Substitutions in a helical minibinder against a DUF1878 family protein

The starting design is a 79-residue minibinder that lays two helices against a DUF1878 family protein from Bacillaceae. None of these binders has been made or assayed, and all structures and binding effects are computed.

Target sequence: MDSLEKRLATLEYYHTLMLQMIEPNRFPFYHLVMERGLTREEIEELYAICDELTYLHEEQKAQGLVIFTDLLTQFAGQLNEKLEIVETVQALSKQGLYKSLMNDFIALM

Starting design: GEAEDEALIRILRRILRILPRIARILAELRGEVRAAGGDPELEEEIRRAFLRVLAAIHYAQRRLNRARERIERRRRRRQ

In silico complex, binder last:
Amino acid sequence: MDSLEKRLATLEYYHTLMLQMIEPNRFPFYHLVMERGLTREEIEELYAICDELTYLHEEQKAQGLVIFTDLLTQFAGQLNEKLEIVETVQALSKQGLYKSLMNDFIALM
Amino acid sequence: GEAEDEALIRILRRILRILPRIARILAELRGEVRAAGGDPELEEEIRRAFLRVLAAIHYAQRRLNRARERIERRRRRRQ
Repeated sequence: MDSLEKRLATLEYYHTLMLQMIEPNRFPFYHLVMERGLTREEIEELYAICDELTYLHEEQKAQGLVIFTDLLTQFAGQLNEKLEIVETVQALSKQGLYKSLMNDFIALM
Repeated sequence: GEAEDEALIRILRRILRILPRIARILAELRGEVRAAGGDPELEEEIRRAFLRVLAAIHYAQRRLNRARERIERRRRRRQ
């Protein structure tokens, strides 16, 4: 399918151009997942992991915990293999995604 | 083969139970060093060890997932 391949190549080029138009430090997580080639499903799985950990984080804070090492080790075990732990936590925090959880992870790093 | 992958899975599951405990101990030791008046070089060494344990958890989980996938592929071919 030469036409389909040509259309895909054009879309990939437009994607590259759009990334150049966005200031890289405003959306470091989006840049990271695109650079590492995560699919929509893989990104949604990451959000599901972070949603669950956020729920546990809020429960543990309500119980008086202030150190969340166990949540970080769970994150490390569940994180998609295309991503590195420290880099992903920093990118999520800097973009303001799951910021309370990610800042408590950064404090352990 | 499948028997080798099953043995690997058992080992990796044991590693994945142990490594988070080690990570917890390292985090506690770092806090104890701070409470005792601090030693920045020792704290940094403990921090580096902690990060290596996190990376090991990530790697071990990756290996476990791949071994499970190999077993599932073999079982489907036999069906």

On binder helix 1, Pro20 rests on target Thr73, Arg24 forms a salt bridge with target Asp70, and Arg30 hydrogen-bonds to the backbone of target Leu108. On helix 2, Arg47, Phe50, Leu51, Leu54 and Ile57 cover a largely nonpolar target patch of Thr69, Leu72, Thr73, Ala76, Leu108 and Met109. Farther along, binder His58, Gln61, Arg62 and Arg66 meet the end of a target helix and the loop that follows. Substituted residues below always belong to the binder, and each mutant is compared with the working design, the best so far.

The first mutant is Pro40→Glu + His58→Lys + Ala67→Glu. Only His58 engages the target, packing against its Leu79 and Ile85 and hydrogen-bonding to its backbone at Ala76 and Leu83. The combination is predicted to be neutral, and the starting design stays. Lys58 keeps the packing and bonds to the target backbone at Glu81 and Leu83, suggesting that another hydrogen-bond donor can serve here.

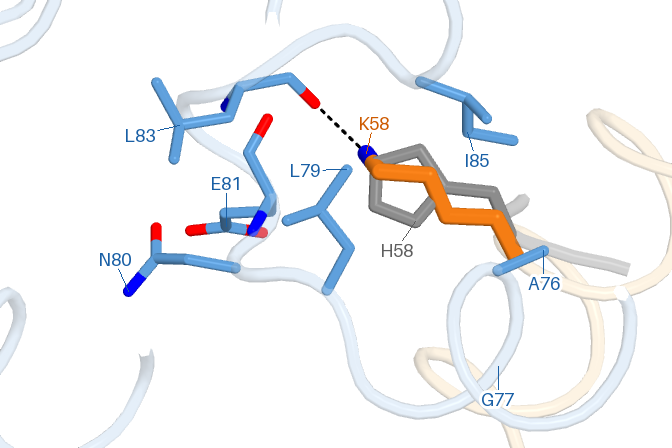
His58→Lys near target Ala76, Leu79, Glu81, Leu83 and Ile85, with the old side chain gray, the new one orange and target residues blue. The close-ups each come from a single predicted structure, whose polar contacts are dashed; the description keeps to bonds found in a majority of the models.

Arg47→Ile + Ile57→Leu + Arg62→Glu replaces residues that touch, respectively, target Met109, target Thr73 and Ala76, and target Glu81. It is predicted to be strongly deleterious and is dropped. The mutant cannot be placed reliably on the target. Repulsion between binder Glu62 and target Glu81 is one possible cause.

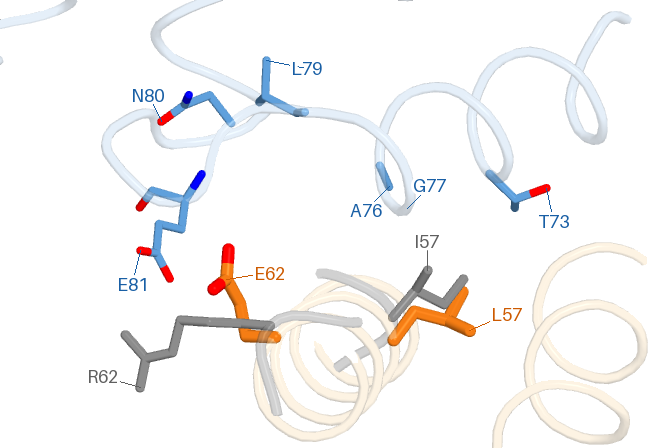
Ile57→Leu + Arg62→Glu, overlaid on the earlier pose, near target Thr73, Ala76 and Glu81.

In Arg30→His + Phe50→Trp + Leu51→Arg, the original arginine bonds to target Leu108, the phenylalanine lies against target Thr69, Leu72 and Leu108, and the leucine meets target Met109. A strongly deleterious effect is predicted, with no dependable binding geometry. Tryptophan may be too large for this nonpolar patch, and arginine may bring charge where it cannot be paired.

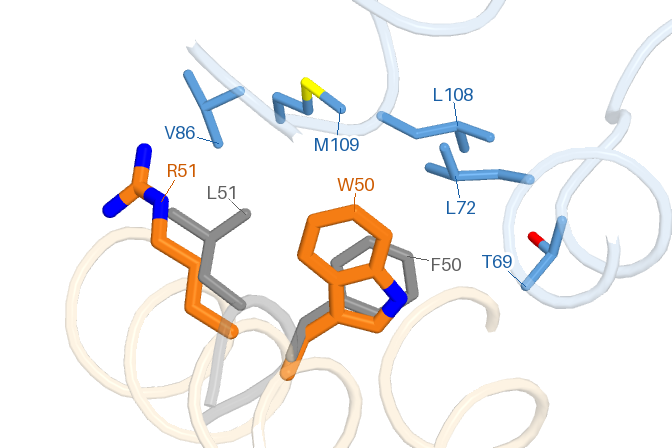
Phe50→Trp + Leu51→Arg, overlaid on the earlier pose, near target Leu72, Leu108 and Met109.

Glu6→Arg + Leu64→Ala + Glu69→Arg alters residues with no lasting target contact. The mutant is predicted to be neutral and is not kept. Binder Arg69 gains a salt bridge with target Glu81, which may add little because binder Arg66 already pairs with that carboxylate.

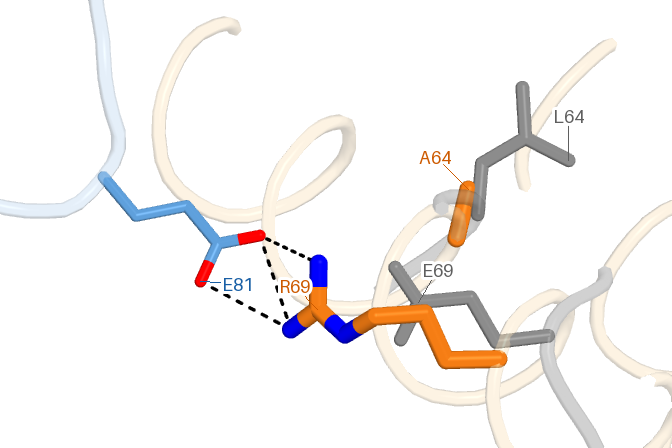
Leu64→Ala + Glu69→Arg, shown with target Glu81.

Next is Pro20→Arg + Ala27→Val + Gln61→Tyr. Pro20 sits on target Thr73, Ala27 grazes target Thr69, and Gln61 lies over target Gly77. This mutant is predicted to be beneficial and becomes the working design. Val27 packs against target Thr69 and Leu108, Tyr61 covers target Gly77, and Arg20 only brushes target Thr73. Valine probably fills space that alanine leaves open, a flat ring suits the exposed backbone at a glycine, and removing proline may steady the helix, though these contributions cannot be separated here.

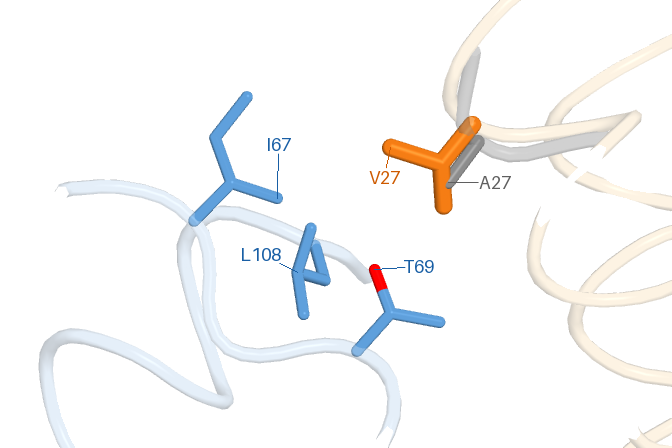
Ala27→Val beside target Ile67, Thr69 and Leu108.

Arg47→Phe + Leu54→Arg + His58→Lys changes the arginine on target Met109, the leucine amid target Leu72, Thr73, Ala76 and Ile85, and the histidine at the target loop. The predicted effect is strongly deleterious, and no credible complex emerges. Since Lys58 is tolerated in the first mutant, suspicion falls on the other substitutions, especially the burial of a charge at position 54.

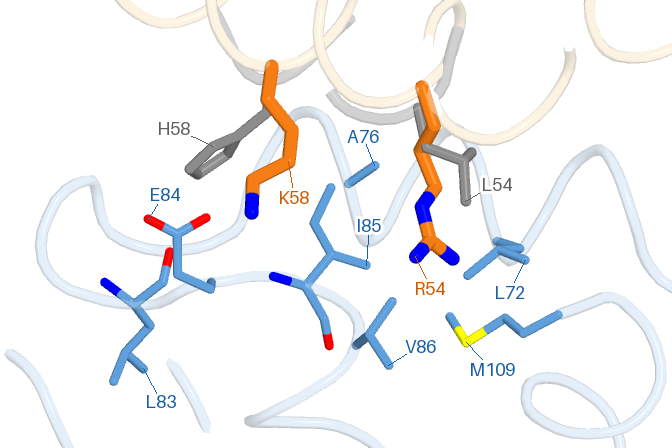
Leu54→Arg + His58→Lys, overlaid on the earlier pose, near target Leu72, Ala76, Leu83 and Ile85.

In Glu6→Arg + Tyr61→Gln + Arg62→Gln, Glu6 has no steady partner, Tyr61 covers target Gly77 and Arg62 leans on target Glu81. The set is predicted to be deleterious. The glutamines retain those contacts, and Gln62 adds a hydrogen bond to the backbone of target Leu79. The contacts show no obvious loss, but glutamine may cover the glycine less well than a ring.

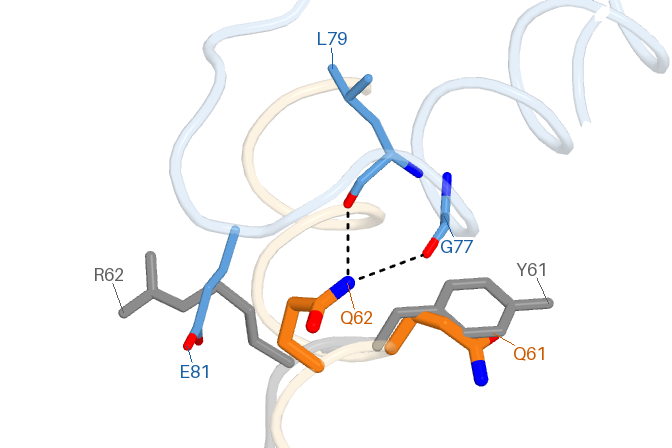
Tyr61→Gln + Arg62→Gln beside target Gly77, Leu79 and Glu81.

Leu51→Ile + Ile57→Ser + Arg66→His involves the contact with target Met109, the packing against target Thr73 and Ala76, and the salt bridge with target Glu81. It is predicted to be strongly deleterious. Ile51 keeps its partner, but Ser57 merely skims target Thr73 and Gly77, and His66 offers a hydrogen bond in place of the salt bridge. Lost nonpolar bulk and weaker charge pairing could both contribute.

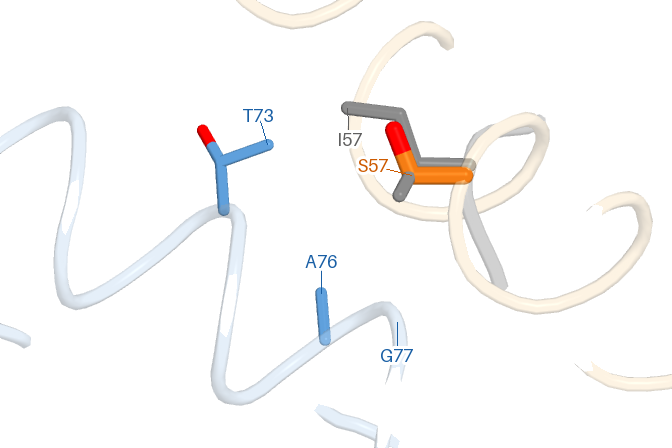
Ile57→Ser facing target Thr73, Ala76 and Gly77.

The residues replaced in Leu54→Val + Ile57→His + Tyr61→Thr together follow the target helix across its Leu72, Thr73, Ala76 and Gly77. The prediction is strongly deleterious, and the binder's placement is uncertain. Valine and threonine are shorter than the residues they replace and histidine is more polar, so packing may loosen along the whole strip.

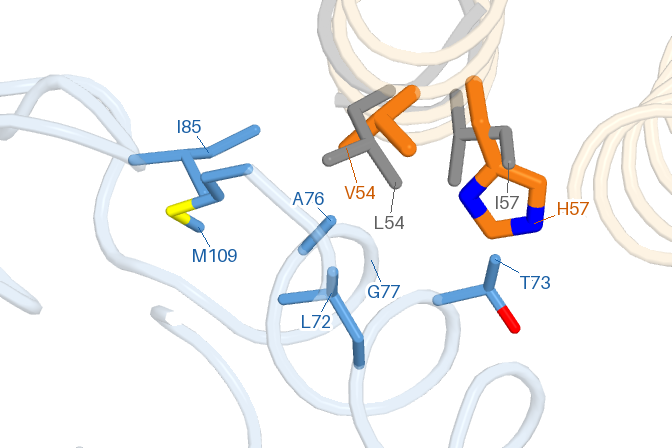
Leu54→Val + Ile57→His near target Leu72, Thr73, Ala76 and Ile85.

Ala23→Val + Ala55→Met + Tyr61→Ser exchanges an alanine lightly touching target Thr69 and Thr73, another just reaching target Ile85, and the tyrosine on target Gly77. Together these are predicted to be strongly deleterious. With no trustworthy pose, crowding at the alanine sites cannot be distinguished from loss of the ring.

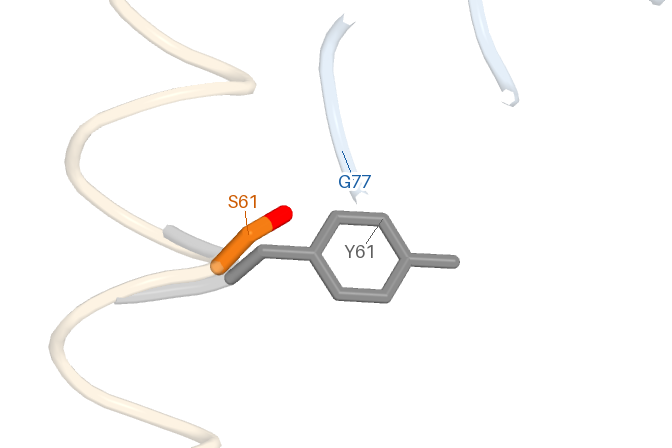
Tyr61→Ser, overlaid on the earlier pose, beside target Gly77.

Ala23→Ser + Leu54→Phe + Ile57→Val acts around target Thr73, which Ala23 grazes and both Leu54 and Ile57 press against. This mutant is also predicted to be strongly deleterious, and its contacts cannot be assigned. Positions 54 and 57 stay hydrophobic, so shape may matter there as much as nonpolar character, although Ser23 could share the blame.

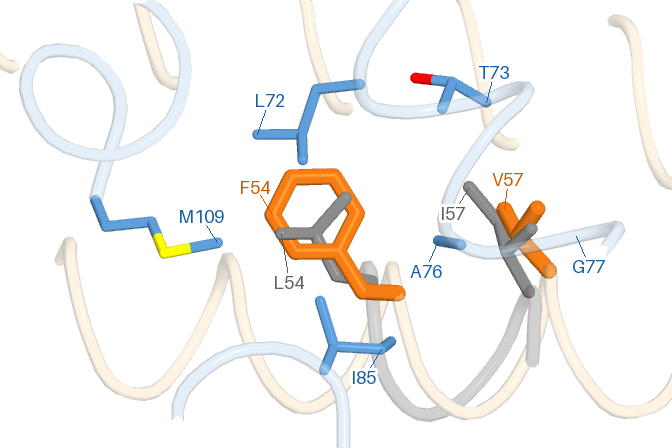
Leu54→Phe + Ile57→Val near target Leu72, Thr73, Ala76 and Ile85.

In Ala23→Gln + Ile57→Ser + His58→Lys, the alanine and isoleucine adjoin target Thr73, while the histidine bonds to the backbone of target Leu79. A strongly deleterious outcome is predicted. Gln23 gains a hydrogen bond to target Thr73, but Ser57 hardly reaches that residue and Lys58 makes no backbone bond. Binder Val27 also loses target Thr69, and binder Leu54 loses target Thr73, suggesting that the helices sit less snugly.

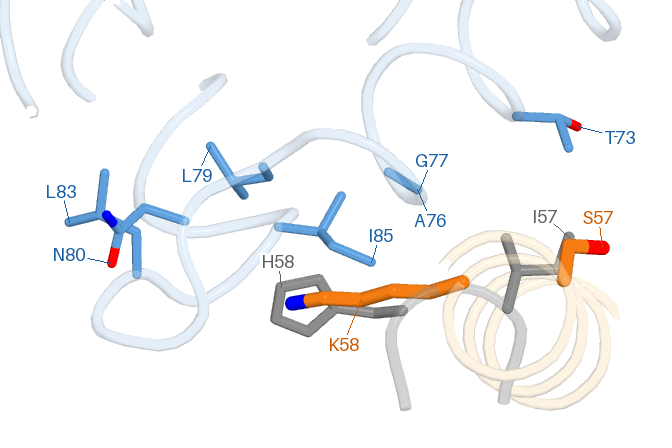
Ile57→Ser + His58→Lys near target Thr73, Ala76, Gly77, Leu79 and Ile85.

Val27→Tyr + His58→Met + Arg66→His replaces the valine on target Thr69 and Leu108, the histidine bonded to target Leu79, and the arginine paired with target Glu81. It is predicted to be strongly deleterious. Tyr27 trades target Thr69 for target Ile67, Met58 packs against the loop without hydrogen bonding, His66 disengages, and binder Arg47 leaves target Met109. The missing polar interactions and the bulk of Tyr27 are plausible causes.

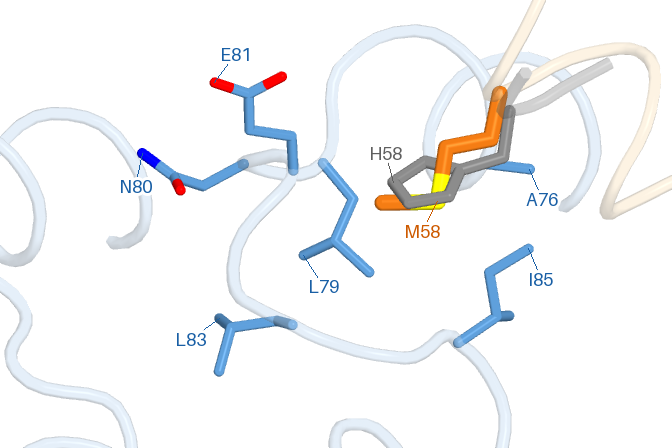
His58→Met among target Leu79, Glu81, Leu83 and Ile85.

The arginines changed in Arg24→Lys + Arg30→Tyr + Arg62→Val respectively pair with target Asp70, brush target Leu108 and Met109, and rest on target Glu81. Their replacement is predicted to be strongly deleterious. Lys24 keeps the salt bridge, Val62 keeps the packing, and Tyr30 has no stable partner. These modest changes do not explain so large an effect.

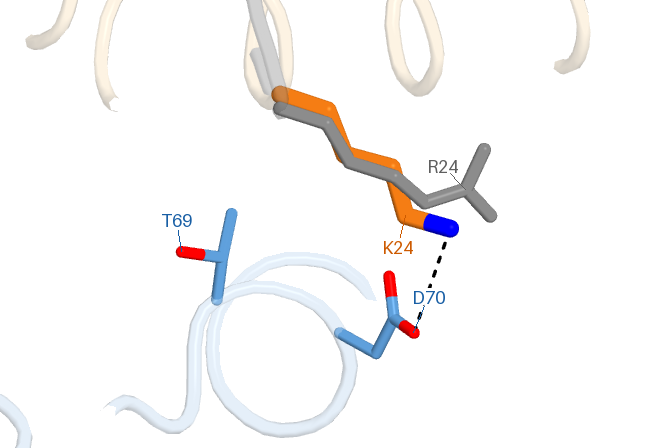
Arg24→Lys beside target Thr69 and Asp70.

In Ala55→Asn + Arg62→Asn + Glu69→Arg, the alanine grazes target Ile85, the arginine lies on target Glu81, and the glutamate has no regular contact. The mutant is predicted to be beneficial, and all three substitutions enter the working design. The asparagines keep much the same contacts, and Arg69 just reaches target Glu81, leaving the gain largely unexplained. Removing a negative charge near that target glutamate may help, but Glu69→Arg also occurs in an earlier neutral mutant.

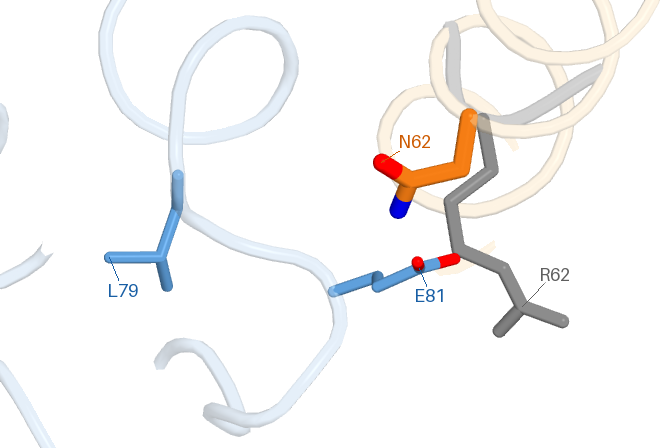
Arg62→Asn beside target Leu79 and Glu81.

Leu16→Ile + Tyr61→Gln + Arg74→Met includes only one interface residue, Tyr61, which now spans target Gly77 and Gln78. The predicted effect is deleterious, so the working design stands. Gln61 touches the glycine alone, and new hydrogen bonds from binder Arg20 to target Thr73 and the backbone of target Asp70 apparently fail to compensate.

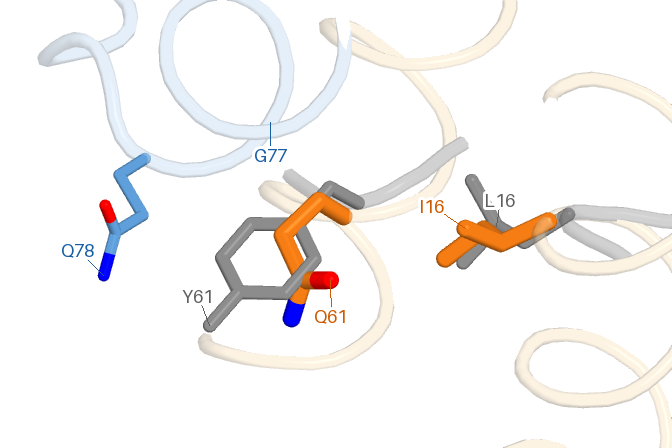
Leu16→Ile + Tyr61→Gln, shown with target Gly77 and Gln78.

Arg24→His + Ile57→Gln + His58→Trp involves the salt bridge with target Asp70, the packing against target Thr73 and Ala76, and the backbone bonds to target Ala76 and Leu83. This combination is predicted to be strongly deleterious. His24 hydrogen-bonds to target Asp70, and binder Arg20 takes over the salt bridge. However, binder positions 54, 57 and 58 all lose target Ala76, and Val27 loses target Thr69, as though the bulky tryptophan or polar glutamine lifts the binder away.

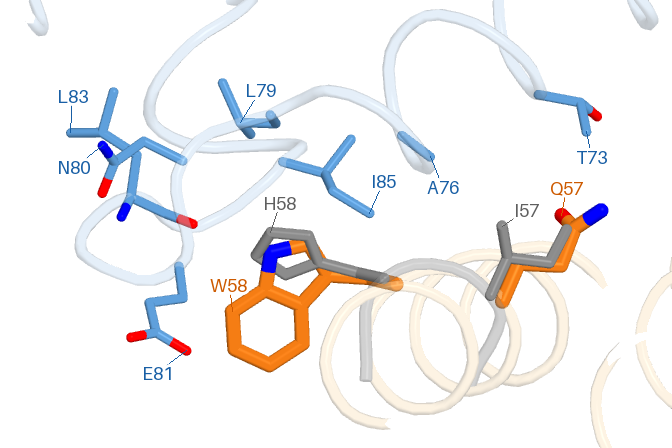
Ile57→Gln + His58→Trp near target Thr73, Ala76, Glu81, Leu83 and Ile85.

Of the residues changed in Ala3→Gly + Ile11→Glu + Tyr61→Gln, only the tyrosine consistently meets the target, at its Gly77 and Gln78. The mutant is predicted to be deleterious. Gln61 again loses target Gln78. Every return to glutamine fares alike despite different accompanying substitutions, which points to a contribution from the ring.

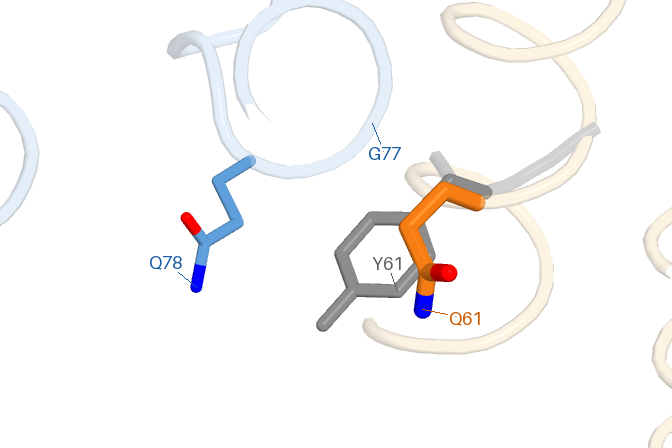
Tyr61→Gln facing target Gly77 and Gln78.

Asn55→Tyr + His58→Phe + Arg66→His alters a light contact with target Ile85, the backbone bonds to target Ala76 and Leu83, and the salt bridge with target Glu81. A deleterious effect is predicted, and the mutant is set aside. Tyr55 packs against target Ile85 and Val86 and bonds to the latter's backbone. That gain seems outweighed: Phe58 cannot donate a side-chain hydrogen bond, His66 only hydrogen-bonds to target Glu81, and binder Ile57 loses target Ala76.

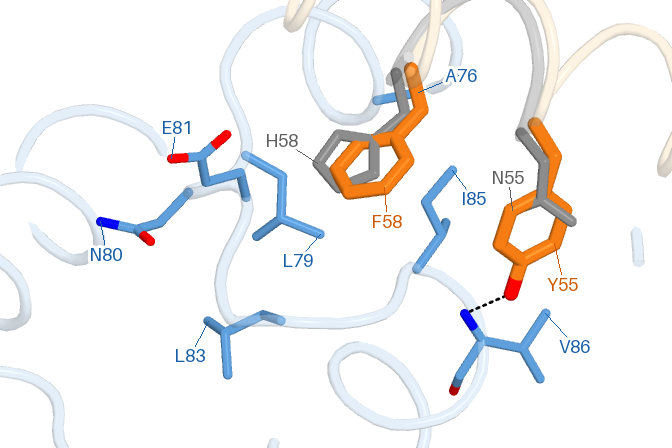
Asn55→Tyr + His58→Phe near target Leu79, Glu81, Ile85 and Val86.

The best design overall carries Pro20→Arg + Ala27→Val + Ala55→Asn + Gln61→Tyr + Arg62→Asn + Glu69→Arg. Relative to the start, this set is predicted to be strongly beneficial, and the interface is modelled with confidence.

Final design: GEAEDEALIRILRRILRILRRIARILVELRGEVRAAGGDPELEEEIRRAFLRVLNAIHYAYNRLNRARRRIERRRRRRQ

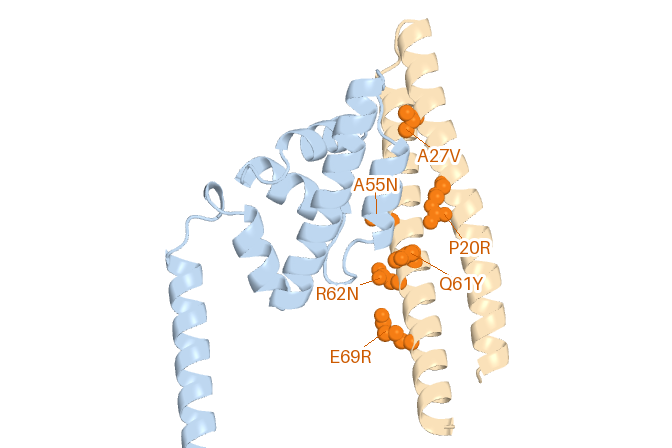
The final complex, with the target pale blue, the binder pale orange and side chains that differ from the start as orange spheres.

Against this target, the predictions favor a closely fitted nonpolar center, with binder Val27, Phe50, Leu51, Leu54 and Ile57 covering the target's Thr69, Leu72, Thr73, Ala76, Leu108 and Met109. Every mutant altering binder position 50, 51, 54 or 57 is predicted to be strongly deleterious, although none changes one of them alone. Charged, polar or differently sized side chains are best avoided there.

Around that center, the predictions favor tyrosine at binder position 61 over target Gly77 and Gln78, and a compact or flexible hydrogen-bond donor at position 58 for the target backbone. Histidine fills that role and lysine is tolerated in one setting, whereas methionine, phenylalanine and tryptophan occur only in disfavored mutants. The favored designs keep Arg24 paired with target Asp70, Arg66 with target Glu81, and Arg30 and Arg47 beside target Leu108 and Met109. Asparagine is accommodated at binder positions 55 and 62, while negative charge facing target Glu81 is probably unhelpful. Added contacts at the rim bring no net predicted benefit when central packing is lost.